Side-chain variants of a minibinder against bacterial cytidine deaminase

A helical glutamate, ringed in the starting model by binder hydroxyl groups, was the most distinctive residue of this site on bacterial cytidine deaminase. The site also included an exposed strand edge, which paired with the first strand of the 77-residue binder. All structures and effects on binding described here came from computation, not experiment.

Target sequence: MATKSVGEQRRAREEIEEALVEAAMRARENAYAPYSEFRVGAALRCEDGTIFGGCNVENASYGLCLCGERSALAAAVSAGYTRFTHCAVLTETSPPSPPCGICLQALVEFADDLPILLANTQGERIRVRLKDLLPFRFNRAHLLDKRKR

Starting binder sequence: GDYRYKAASATVKDKNGIEYSVVVLLEYPSNSNKLIGIFFVWPTRVGDKLIIKKKWEEAPPEVQEAIKKLIEELKAQ

Each mutant was made from, and compared with, the best design so far, termed the reference.

In the p.Arg45Met mutant, the binder's predicted hold on the target was far weaker. Binder Arg45, on strand 4, had formed a salt bridge with target Glu14 despite lying near target Arg10. Methionine is long but uncharged, and the mutant could not be placed reliably, suggesting that the bridge outweighed any repulsion.

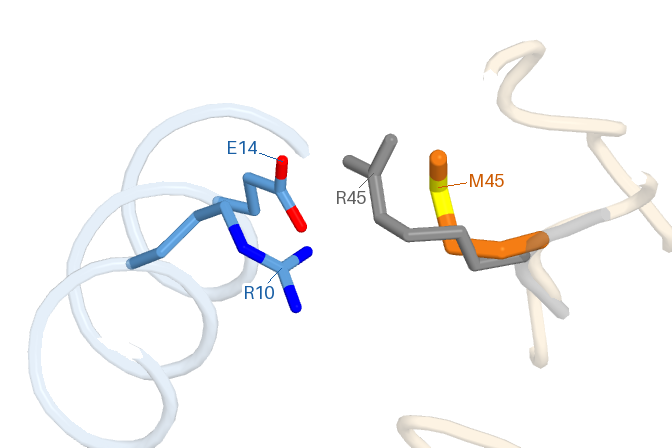
The p.Arg45Met swap overlaid on the reference pose, with the old side chain gray, the new one orange and target Arg10 and Glu14 blue. These views use one predicted model apiece and draw its polar contacts as dashes; some don't hold up in repeat predictions, and the text doesn't count them.

With p.Ser9His, modelled binding deteriorated relative to the reference. Binder Ser9, on strand 1, had rested against target Glu15 and hydrogen-bonded to it. Histidine kept the packing but lost the bond, perhaps because its larger ring could not position a donor where the hydroxyl had been.

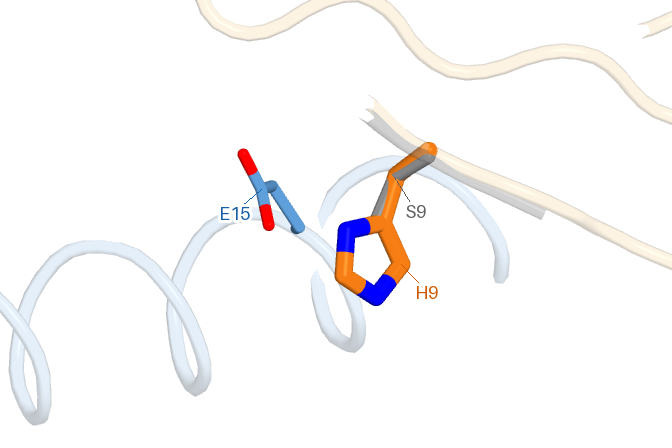
The p.Ser9His swap beside target Glu15.

The effect of p.Ala10Ile was a much looser predicted hold. Binder Ala10, on strand 1, had only grazed target Glu15, and the mutant yielded no dependable binding geometry. That marginal contact did not explain the loss, although added bulk might have disturbed the binder's own packing.

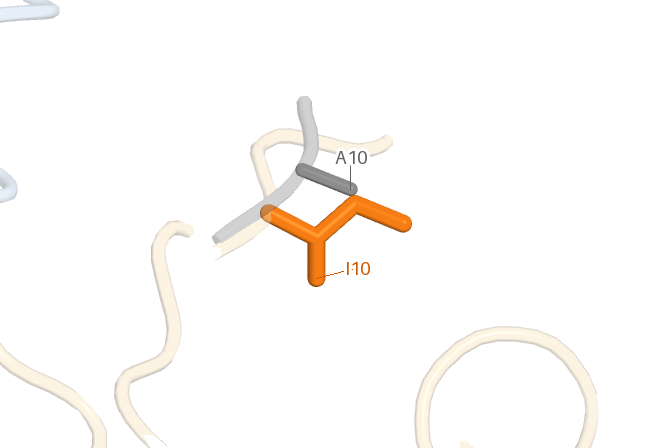
The p.Ala10Ile swap overlaid on the reference pose.

The p.Arg45Gln swap sharply reduced predicted affinity. Glutamine can donate hydrogen bonds but cannot replace the salt bridge to target Glu14, and the bound arrangement again became uncertain. Polarity without charge appeared insufficient here.

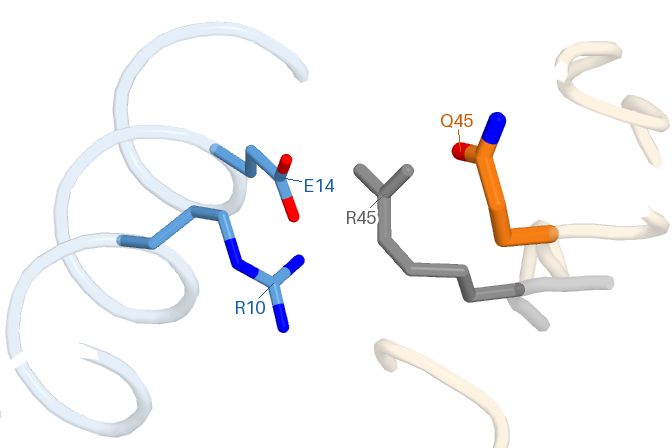
The p.Arg45Gln swap with target Arg10 and Glu14.

In mutant p.Tyr3Phe, computed binding was essentially preserved. Either residue at this strand 1 position made a backbone hydrogen bond with target Gly53. Such pairing does not involve the tyrosine hydroxyl, which probably explained the tolerance. The reference kept Tyr3.

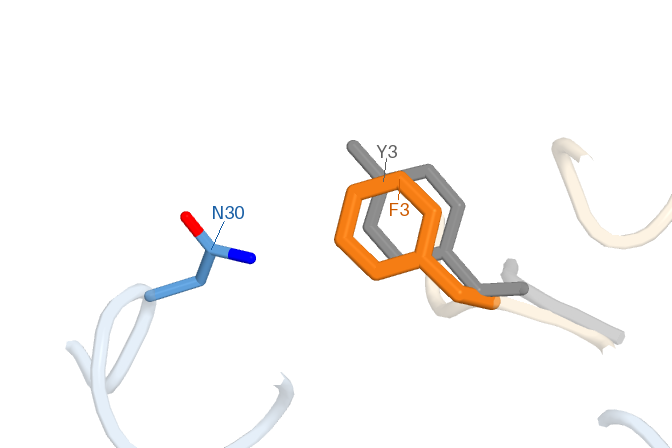
The p.Tyr3Phe swap near target Asn30.

In the p.Asp2Asn mutant, the predicted hold was stronger. Binder Asp2, in a loop preceding strand 1, had made no persistent contact, whereas asparagine hydrogen-bonded to the backbone of target Gly53 and Ser71 and lay against Ala75. Trading a carboxylate for a neutral amide, which can donate as well as accept hydrogen bonds, plausibly allowed this closer approach. This mutant became the reference.

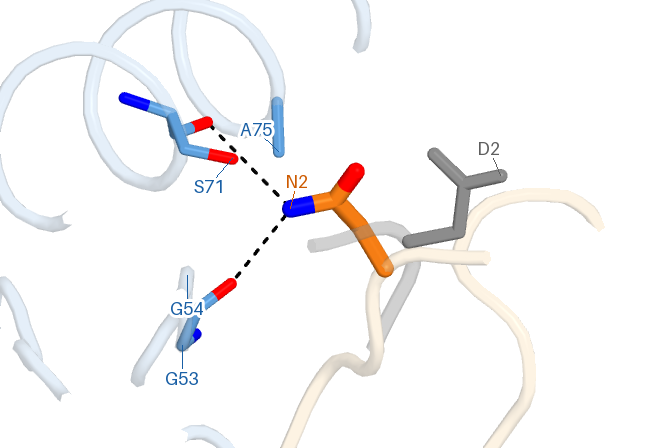
The p.Asp2Asn swap among target Gly53, Gly54, Ser71 and Ala75.

With p.Ser21Ala, modelled binding deteriorated markedly. Binder Ser21, on strand 2, had hydrogen-bonded to target Glu15 and packed against it, while alanine scarcely reached it. Packing between binder Glu19 and target Arg11 also disappeared. Removing the hydroxyl probably left a partly covered carboxylate short of a partner.

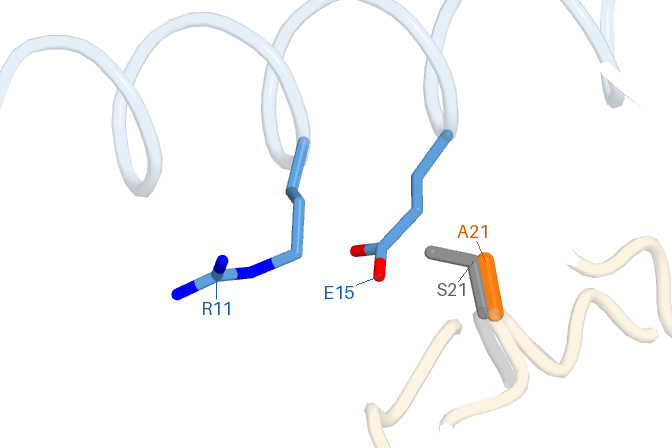
The p.Ser21Ala swap with target Arg11 and Glu15.

The effect of p.Leu50Ile was a looser computed hold. Binder Leu50, on strand 5, had brushed target Glu14, Glu18 and Arg125, and isoleucine retained only the faint glutamate contacts. Elsewhere, binder Asn2 lost its bond to the backbone of target Ser71. The altered branching may have shifted the binder, but the local contacts offered little explanation.

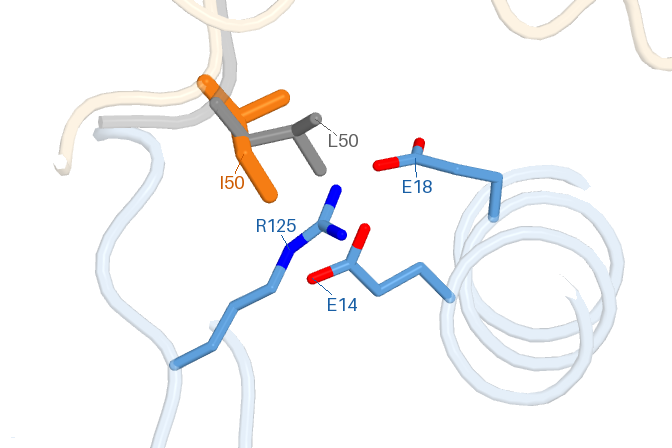
The p.Leu50Ile swap with target Glu14, Glu18 and Arg125.

The p.Thr11Arg swap enhanced predicted affinity. Binder Thr11, on strand 1, had hydrogen-bonded to target Glu15. Arginine instead formed a salt bridge with that glutamate and packed against both it and the target's own Arg11. These gains apparently outweighed the nearby like charge and the loss of packing between binder Glu19 and target Arg11. The swap was carried forward alongside Asn2.

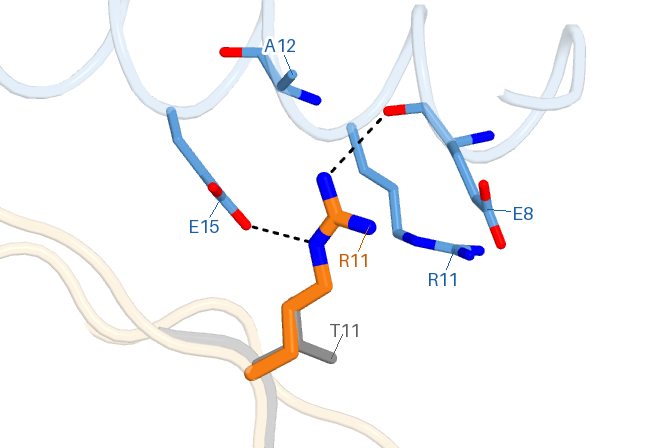
The binder's p.Thr11Arg swap with target Glu8, Arg11, Ala12 and Glu15.

In mutant p.Ser30Val, modelled binding was about the same. Serine and valine at this loop position both leaned on target Phe52, so a more hydrophobic side chain seemed to add little. Ser30 was retained.

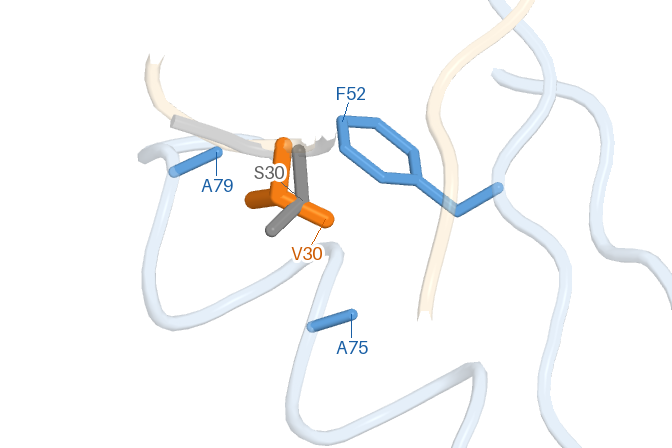
The p.Ser30Val swap with target Phe52, Ala75 and Ala79.

In the p.Lys54Ala mutant, the expected hold was far weaker. Binder Lys54 had reached from a loop to form a salt bridge with target Glu22. Alanine, lacking both reach and charge, made no lasting contact, which suggested that this ion pair was an important anchor.

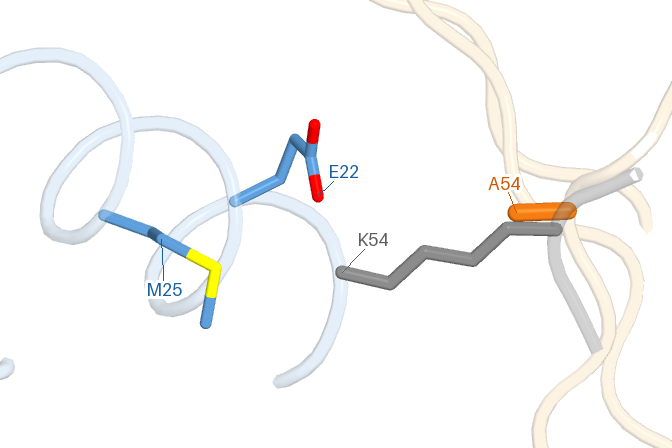
The p.Lys54Ala swap with target Glu22 and Met25.

With p.Val23Ile, predicted binding held roughly steady. Both side chains packed from strand 2 against target Glu15 and Ala19. Binder Leu50 gained packing against target Glu14 and Glu18, as did binder Ile52 against Glu18, but with no clear net benefit. The extra methyl group seemed merely tolerated, and Val23 stayed.

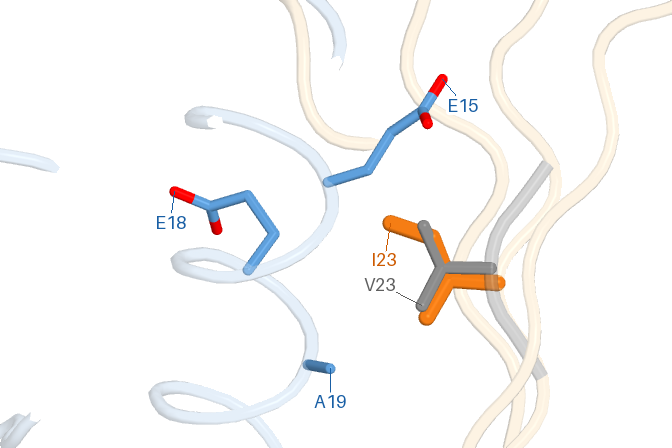
The p.Val23Ile swap with target Glu15, Glu18 and Ala19.

The effect of p.Arg45Lys was a looser modelled hold. Lysine kept the salt bridge to target Glu14 and remained near the positive charge of target Arg10, but lost the packing that arginine made against Arg10 in the reference. The penalty was smaller than for methionine or glutamine, suggesting that charge mattered most and that the flat guanidinium group added useful contact.

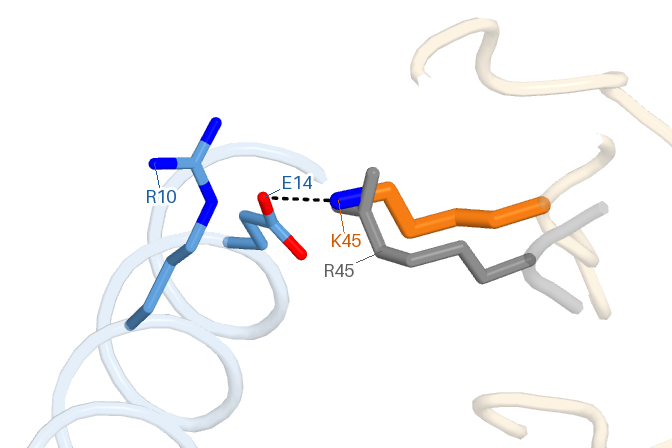
The p.Arg45Lys swap with target Arg10 and Glu14.

The p.Leu25Phe swap greatly reduced computed affinity. Binder Leu25, on strand 2, had nestled against target Ala19, Glu22 and Ala23, whereas phenylalanine touched only Glu22. The rigid ring presumably fitted poorly into the shallow surface formed by the alanines.

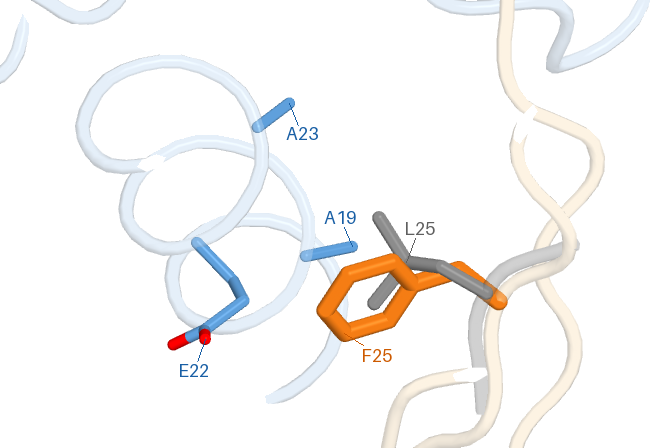
The p.Leu25Phe swap with target Ala19, Glu22 and Ala23.

In mutant p.Val23Arg, predicted binding was severely diminished. Valine had sat against target Glu15 and Ala19, but arginine gave no trustworthy model of the complex. Since isoleucine had been tolerated, this position probably required a compact nonpolar side chain, despite the surrounding target glutamates.

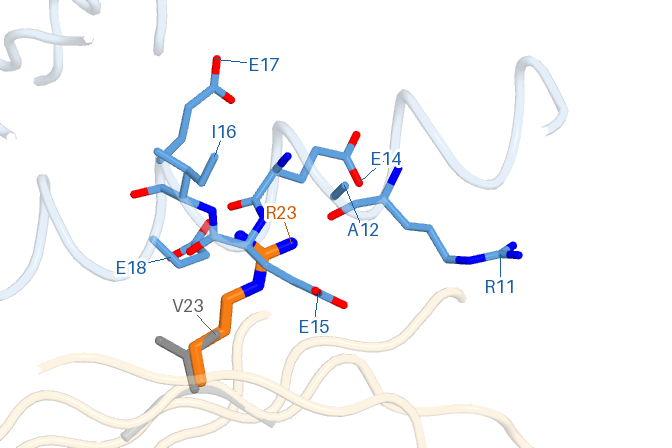
The p.Val23Arg swap overlaid on the reference pose, with target residues including Arg11, Glu14, Glu15 and Glu18.

In the p.Arg45Pro mutant, the computed hold was much weaker. Proline could supply neither the bridge to target Glu14 nor the reach to target Arg10, and the binder's placement was uncertain. It may also have distorted strand 4, although the other uncharged replacements suggested that losing the charge was damaging enough.

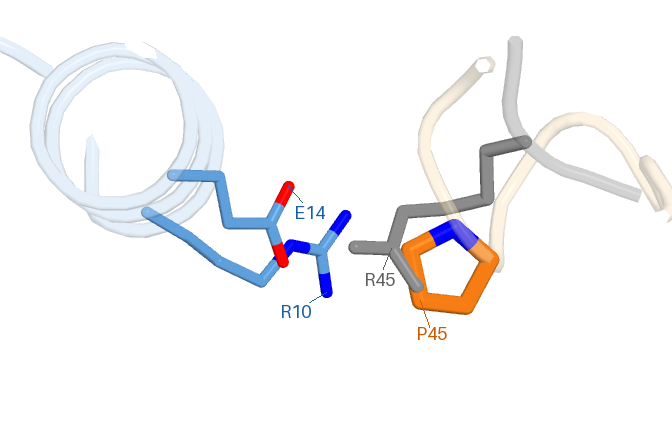
The p.Arg45Pro swap overlaid on the reference pose, with target Arg10 and Glu14.

The best design overall was p.Asp2Asn/p.Thr11Arg, which ranked far above the start in predicted binding and had a confidently modelled interface.

Final binder sequence: GNYRYKAASARVKDKNGIEYSVVVLLEYPSNSNKLIGIFFVWPTRVGDKLIIKKKWEEAPPEVQEAIKKLIEELKAQ

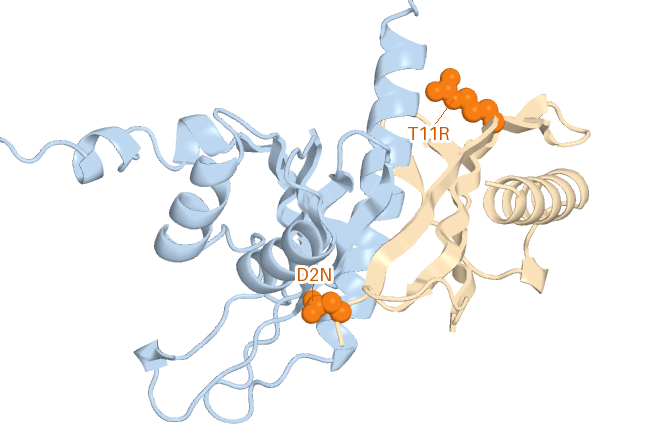
The final complex, with the target pale blue, the binder pale orange and the side chains of binder Asn2 and Arg11 as orange spheres.

Taken together, the predictions favored a binder that met the target's helical glutamates with well-placed partners: Arg45 for target Glu14, Lys54 for target Glu22, and Arg11 with the small hydroxyl side chains of Ser9 and Ser21 for target Glu15. Over target Ala19 and Ala23 they favored aliphatic residues, namely valine or isoleucine at binder position 23 and leucine at 25. Along the strand edge, binder residues 3 and 5 paired through their backbones with target Gly53 and Ile51, and a neutral amide was preferred at position 2, while positions 3 and 30 tolerated the swaps tried. The predictions disfavored removing the anchoring charges or hydroxyls, placing an aromatic ring at 25 or arginine at 23, and introducing isoleucine at 10 or 50.